# Sequence changes in a minibinder against a fungal cupin domain

The target is a cupin type-1 domain-containing protein from leotiomyceta: MVQVIPEQHILAPTPHVPNSKLPILVYENAIPNASQTTAEAIIQANKWLKGGQWKGYPVVHFHSNTHECYVVLSGNATYELGKSPIDPSEDRDGHKTGLKLQVKRGDVFVLPAGVSHATIEFDDEYEFIGFYPEASPHWDMNYAKENLDEIPDKVAACENVPIPLYDPVYGADGPLPRVWREKR

The starting minibinder is: KRKYSRSFLEQMADQFLEHQRQTAEAKREAARNGGTVPEAPTLEQFMNARADAFDEESLEELLAILRSR

Here is the predicted structure of the unmutated complex.
């Protein structure tokens, strides 16, 4: 079976969003014709457990205590990743912050702890399942508008989230553990 | 005209309530086994987080749905 090689995107921190030194991983169409049944069977066999199933979610947020993996079941969406509604769109050097990511049914993507996300455009049919490493605690909610003096603790929490032993799609021999260990 | 349909807002209200239930479950397990569980967002936090992305009519309808449940 040929593995999909994930795209990698590393997003620099902004004042209210930790982001991560670990790359966002995007596995284009890694579960062709994804359904709830097939997505759950594949991803949970790799010790990433279903936390929920959602439609478009236009509210910027991040988790500081766990990584997460999304599998797109239907429709299309555009995510805005790594930004806060109250941070500048450019860093001190004038570089654009964040990333826009378009996703469709069958795509799998992994968000490291600290990477904020929201759907800025989505179909009525857009739906995805979120999965979390088996050892993770229940996720926290951070809306990327918290008091700035709370952010260093969130950064530290993100940095302490363990790298999973298993790639969500491909298991122990998949790209996630190898790629992330090289970056940390 | 309201930006988000009632059915979309109902599912969002249901997600808020499910998060509360999941957090309560996690807290009961932590009480038996040790450990800490993050607090779920309060209604105020939940609504304030949506102030930038939701029009006033959608926020009013969402709040009405939550109060009816």
């Amino acid at each position: 079976m040929v593995q999909v090689i994930p795209e990698q995107h590393i997003l620099a921190p902004t004042p209210h969003v930790p982001n991560s030194k670990l790359p966002i991983l995007v596995y284009e169409n890694a579960i062709p014709n994804a359904s709830q049944t097939t997505a759950e069977a594949i991803i949970q066999a790799n010790k990433w457990l279903k936390g929920g199933q959602w439609k478009g979610y236009p509210v910027v947020h991040f988790h500081s205590n766990t990584h997460e993996c999304y599998v797109v079941l239907s429709g299309n969406a555009t995510y805005e990743l790594g930004k806060s509604p109250i941070d500048p769109s450019e860093d001190r050097d004038g570089h654009k912050t964040g990333l826009k990511l378009q996703v469709k049914r069958g795509d799998v993507f992994v968000l490291p702890a600290g990477v904020s996300h929201a759907t800025i455009e989505f179909d009525d049919e857009y739906e995805f399942i979120g999965f979390y490493p088996e050892a993770s605690p229940h996720w926290d909610m951070n809306y990327a508008k918290e008091n700035l003096d709370e952010i260093p603790d969130k950064v530290a929490a993100c940095e302490n989230v363990p790298i999973p032993l298993y790639d969500p799609v491909y298991g122990a021999d998949g790209p996630l553990p190898r790629v992330w260990r090289e970056k940390r | 005209k309201r930006k988000y349909s009632r059915s979309f807002l109902e599912q969002m209200a249901d997600q808020f309530l499910e998060h509360q239930r999941q957090t309560a479950e996690a807290k009961r397990e932590a009480a038996r086994n040790g450990g800490t569980v993050p607090e779920a967002p309060t209604l105020e936090q939940f609504m304030n987080a949506r102030a930038d992305a939701f029009d006033e009519e959608s926020l009013e309808e969402l709040l009405a749905i939550l109060r009816s449940r």

All structures and outcomes here are computed predictions, not laboratory measurements.

1. The mutant carrying H19F in helix 1 and N48Q in helix 2 underperforms the starting design badly in silico. In the parent sequence, binder His19 rests on target Met141, and the backbone of binder Asn48 hydrogen-bonds to target Lys145. The mutant has no reliable predicted placement, so neither change can be singled out.

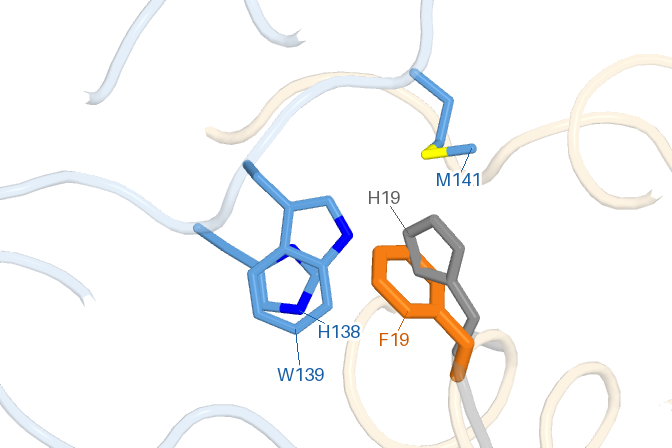
H19F is overlaid on the parent pose near target His138, Trp139 and Met141, with the old side chain gray, the new one orange and target residues blue. The close-ups each come from a single predicted structure, whose polar contacts are dashed; the text counts only contacts that most of the models share.

2. With M12V in helix 1 and N48D in helix 2, the mutant comes out ahead in the prediction. Val12 loses methionine's contact with target Tyr57, and Asp48 only grazes target Lys145, while binder Ala26 gains contact with target His138. A negative charge near the lysine may help, but the contacts do not establish this. Both changes enter the parent sequence.

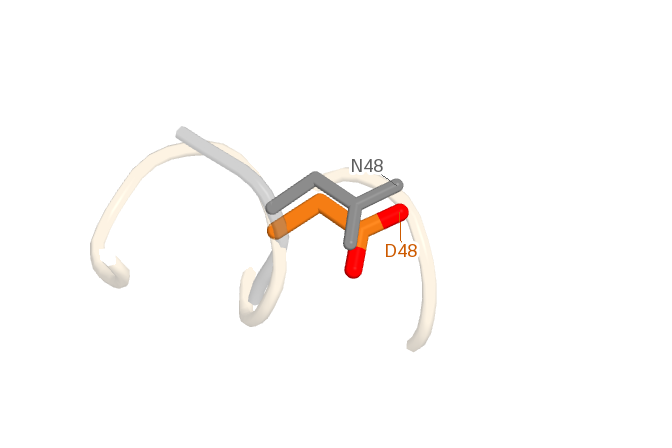
N48D is shown with no target residue near enough to draw.

3. Combining Q11R in helix 1 with P41R in a loop leaves the mutant far behind in the prediction. Gln11 had leaned on target Lys55 and Pro41 on target Met141 and Tyr143; now no dependable complex emerges. One arginine may repel the lysine, and the other may be too large for proline's hydrophobic niche.

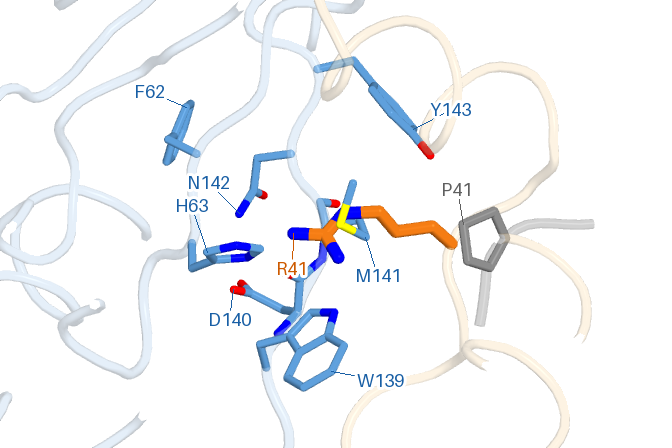
P41R is overlaid on the parent pose among target residues including Trp139, Met141 and Tyr143.

4. Y4M, in the N-terminal loop, and T23Y, in helix 1, together underperform by a wide margin in silico. In the parent, Tyr4 skims target Pro58 and Phe122, and Thr23 skims target His138. The mutant's placement is uncertain, and such light contacts do little to explain why.

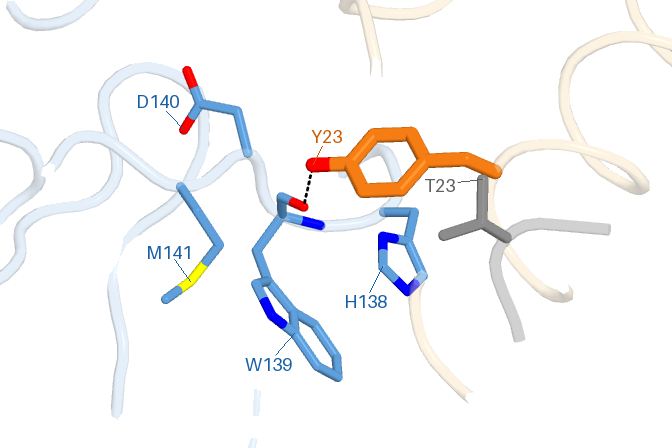
T23Y appears beside target His138, Trp139, Asp140 and Met141.

5. The mutant with R2K in the N-terminal loop and N33T in helix 1 outperforms its parent in silico. Arg2 had no lasting partner, whereas Lys2 hydrogen-bonds to the backbone of target Ile120, and binder Tyr4 settles against target Pro58. Position 33 stays off the interface. Better anchoring of the N-terminus is a plausible cause, though the changes are not tested separately. Both are retained.

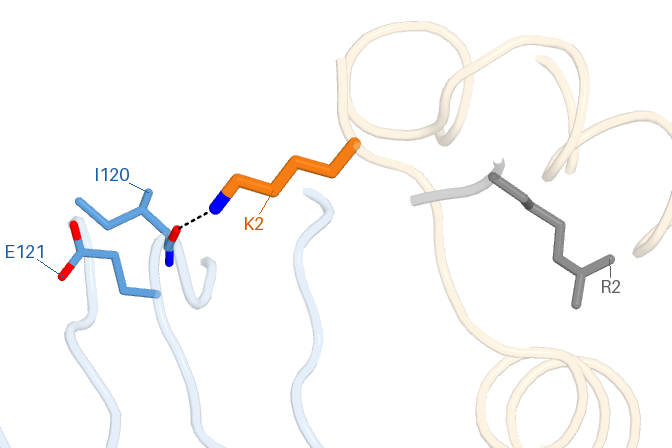
R2K is shown near target Ile120 and Glu121, with the old binder overlaid on the new pose.

6. Two helix 1 changes, F8A and Q15H, put the mutant well behind in the prediction. Alanine gives up the phenylalanine's contacts with target Lys55, Gly56 and Phe122. His15 still lies against target Trp54 and bonds to target Tyr57, but lacks glutamine's hydrogen bonds to Trp54 and the target Gln53 backbone. Either loss could contribute.

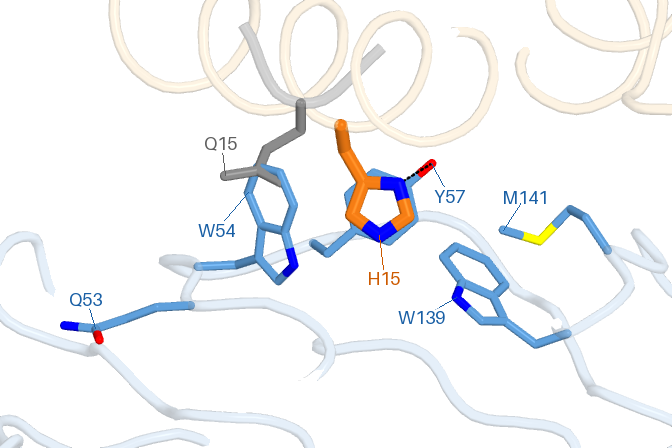
Q15H is drawn with target Gln53, Trp54, Tyr57, Trp139 and Met141.

7. Q45Y and R50L, both in helix 2, underperform heavily in silico. Tyr45 turns a glancing contact with target Tyr143 into packing and hydrogen-bonds to target Glu146. Leu50 keeps arginine's contact with target Val59 but cannot bond to target Tyr57. Binder Gln22 also leaves target His138. This mixture gives no clear cause, and shows that added contacts need not improve a design.

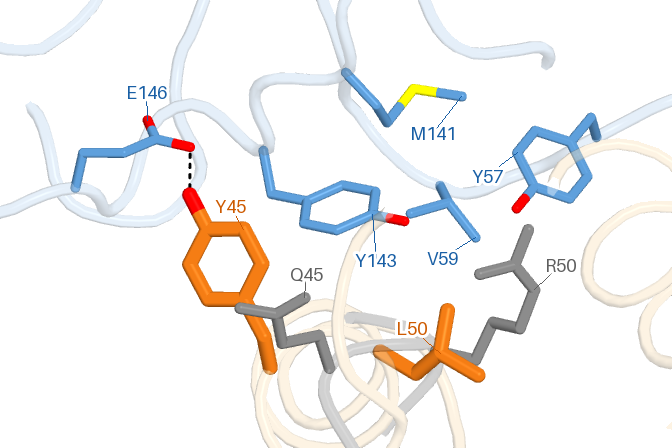
R50L and Q45Y appear with target Tyr57, Val59, Tyr143 and Glu146.

8. A triple mutant, Q15E and Q22M in helix 1 with E60R in helix 3, comes out behind in the prediction. Glu15 stays on target Trp54 but loses both of glutamine's hydrogen bonds. Met22 lies on target His138 and Trp139, giving up bonds to His138 and the target Gly51 backbone. Position 60 makes no lasting contact. Charged glutamate cannot donate a hydrogen bond to a backbone carbonyl, which may explain part of the decline.

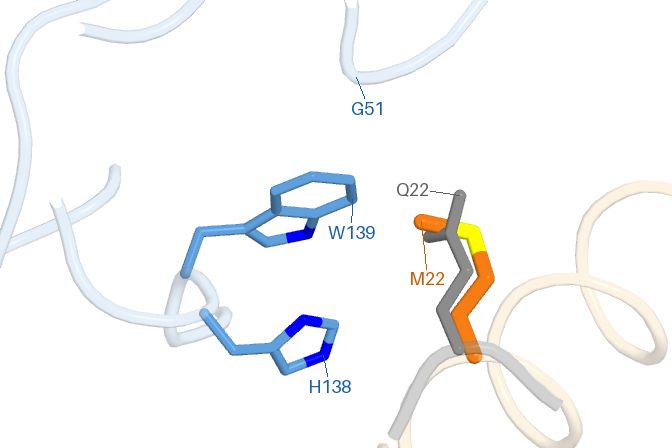
Q22M is shown beside target Gly51, His138 and Trp139.

9. Pairing Y4E in the N-terminal loop with F8N in helix 1 gives a mutant that trails far behind in the prediction. The two parent rings cover target Pro58 and Phe122 between them, and without them no credible pose is found. Removing both probably leaves too little nonpolar surface for this patch.

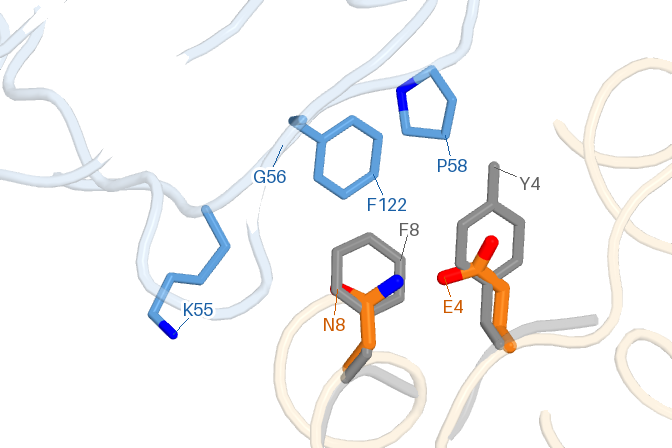
F8N and Y4E are overlaid on the parent pose near target Lys55, Gly56, Pro58 and Phe122.

10. The loop change P38V, with A53M in helix 2, underperforms severely in silico. Pro38 had rested on target Asp140 and Ala53 on target Pro58; the mutant cannot be placed reliably. Valine may loosen the loop, or methionine may crowd a close approach.

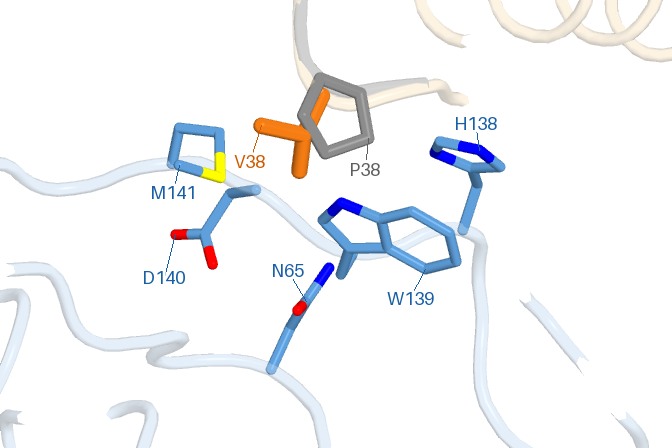
P38V is overlaid on the parent pose near target Asn65, His138, Trp139 and Asp140.

11. With Y4F in the N-terminal loop and D52L in helix 2, the prediction puts the mutant far behind. The binder adopts a different pose: position 4 leaves target Pro58 and Phe122, and Leu52 meets target Ile5. Asp52 had touched target Pro85 and formed a salt bridge with target Lys145, a pairing that may help fix the orientation.

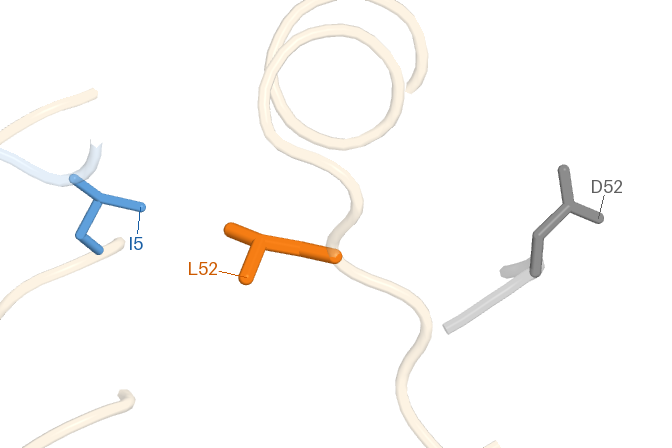
D52L appears with target Ile5, the old binder overlaid on the new pose.

12. The neighbouring helix 2 changes D52Y and A53S underperform markedly in silico, leaving no trustworthy pose. Tyrosine cannot supply the charge that paired with target Lys145, and serine adds a hydroxyl where alanine met the nonpolar ring of target Pro58. Either could be costly.

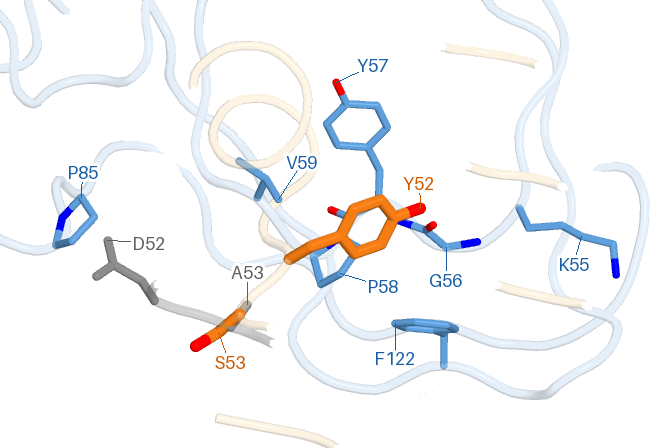
D52Y and A53S are overlaid on the parent pose near target Pro58, Val59 and Pro85.

13. Q11H in helix 1 and A53D in helix 2 bring the mutant out far behind in the prediction. These positions had touched target Lys55 and Pro58, respectively, and the binder's placement is now unresolved. A carboxylate against proline seems a poor match, although histidine may share responsibility.

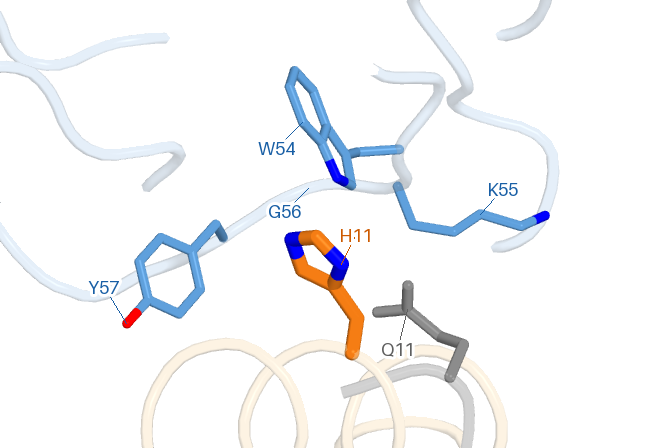
Q11H is drawn with target Trp54, Lys55, Gly56 and Tyr57.

14. The mutant bearing F8H in helix 1 with A49F and D52E in helix 2 greatly underperforms in silico. No firm pose replaces the parent's, where Phe8 meets target Phe122, Ala49 meets target Tyr143 and Asp52 pairs with target Lys145. Glutamate preserves the charge, so its extra length, the bulk at 49 or the change at 8 may be responsible.

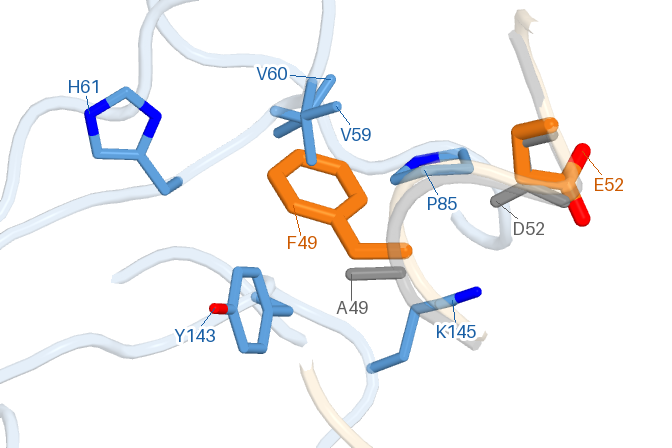
A49F and D52E are overlaid on the parent pose near target Val59, Pro85, Tyr143 and Lys145.

15. Together, Y4W in the N-terminal loop, Q22N in helix 1 and D52Y in helix 2 fall far behind in the prediction. The mutant has no settled placement. Tryptophan enlarges the ring on target Pro58 and Phe122, and asparagine shortens the reach to target Gly51 and His138. The salt bridge to target Lys145 is again removed, a recurring suspect.

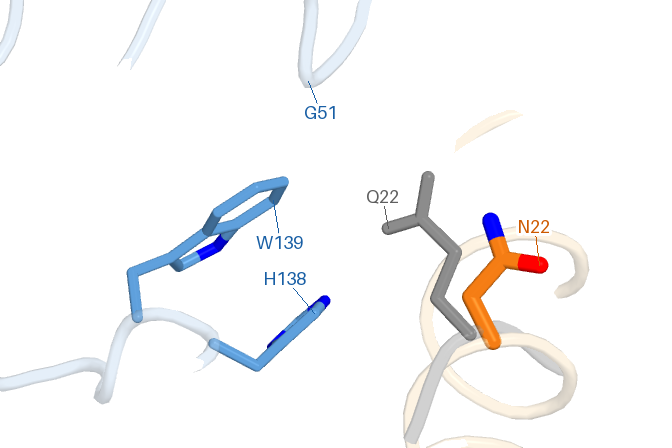
Q22N is overlaid on the parent pose beside target Gly51, His138 and Trp139.

16. F8T and Q11N in helix 1, with R50A in helix 2, outperform the parent in silico. Thr8 keeps only target Phe122 of the former ring's partners, and Asn11 stays on target Lys55. Ala50 merely brushes target Val59 and loses the bond to target Tyr57. Meanwhile, binder Val12 and Gln15 gain packing on Tyr57, and Gln15 bonds to the Lys55 backbone. The smaller side chains may jointly let helix 1 sit closer; neither Phe8 nor Arg50 is indispensable. All three changes join the parent sequence.

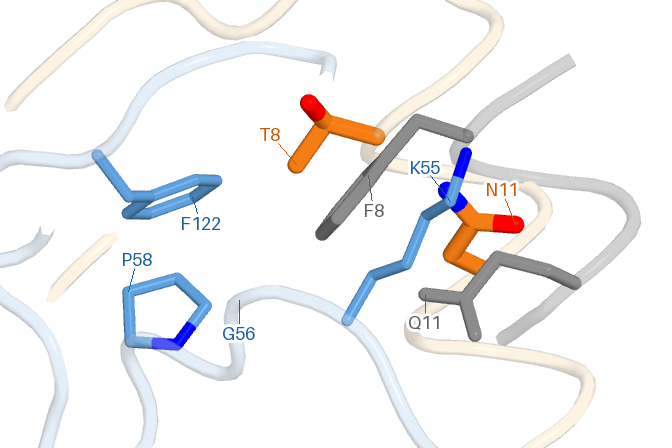
F8T and Q11N appear with target Lys55, Gly56, Pro58 and Phe122.

17. With Q22L in helix 1 and D48E in helix 2, the mutant runs about level in the prediction. Leu22 keeps the contact with target Trp139 but loses the bond to the target Gly51 backbone. Glu48 keeps its backbone bond to target Lys145 but loses aspartate's salt bridge. Neither lost interaction appears essential, and the parent sequence stands.

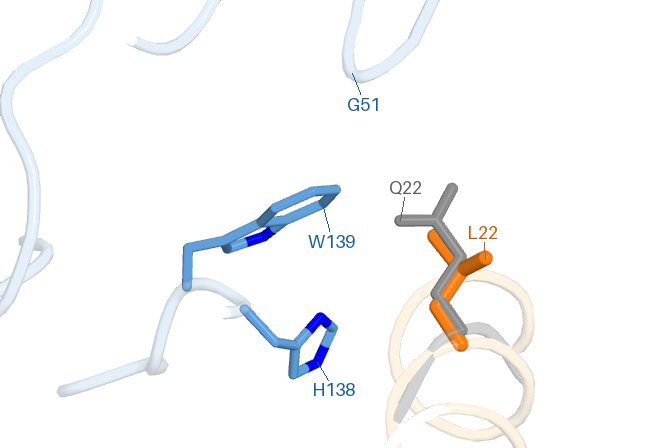
Q22L is shown beside target Gly51, His138 and Trp139.

18. The loop changes Y4F and A40P perform much like the parent in silico and are not retained. Phe4 covers target Pro58 and Phe122 as tyrosine does, and position 40 remains off the interface. The hydroxyl seems dispensable, which points toward D52L in mutant 11, although that mutant had a different parent.

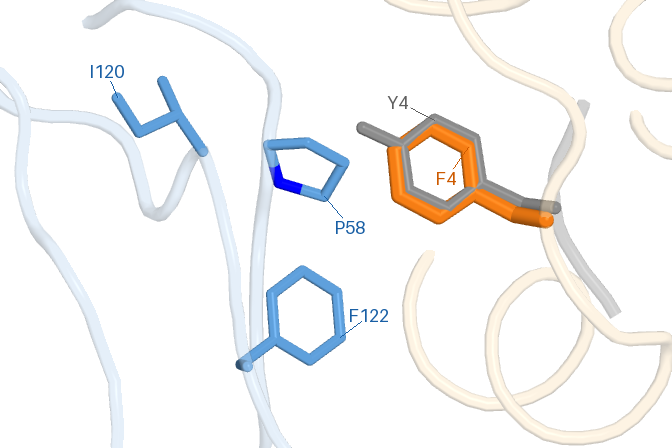
Y4F is drawn with target Pro58, Ile120 and Phe122.

The best design is mutant 16, which carries R2K, F8T, Q11N, M12V, N33T, N48D and R50A. It comes out far ahead of the start, with a confidently predicted interface: KKKYSRSTLENVADQFLEHQRQTAEAKREAARTGGTVPEAPTLEQFMDAAADAFDEESLEELLAILRSR

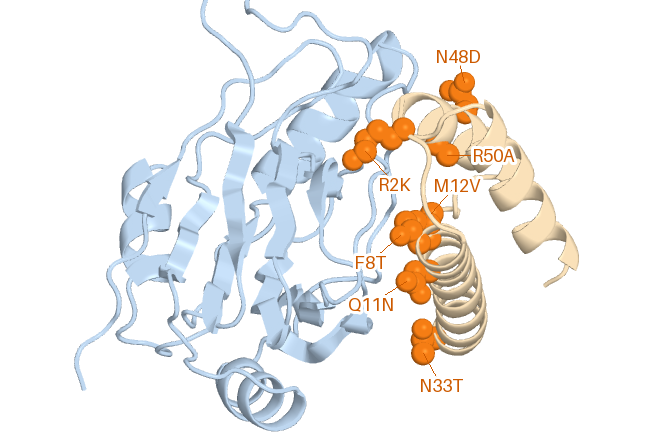
The final complex is shown with the target pale blue, the binder pale orange and the side chains that differ from the start as orange spheres.

Against this target, the predictions favor an aromatic ring, tyrosine or phenylalanine, at binder position 4 over target Pro58 and Phe122, with binder Lys2 reaching the target Ile120 backbone. Along helix 1 they favor compact Thr8, Asn11 and Val12, with Gln15 supplying a hydrogen-bond donor to the target backbone near Trp54 and Tyr57. Binder His19, Thr23, Pro38 and Pro41 cover the target stretch from His138 to Tyr143, while position 22 accepts glutamine or leucine against target Trp139.

On helix 2, the predictions favor Asp52 paired with target Lys145, an acidic residue at 48, and alanines at 49, 50 and 53. They argue most consistently against replacing Asp52 or Ala53, and also against removing both rings at 4 and 8, altering Gln15, replacing the interface prolines or adding bulk at 23 or 49. Because every mutant combines changes, these position-by-position preferences remain inferences.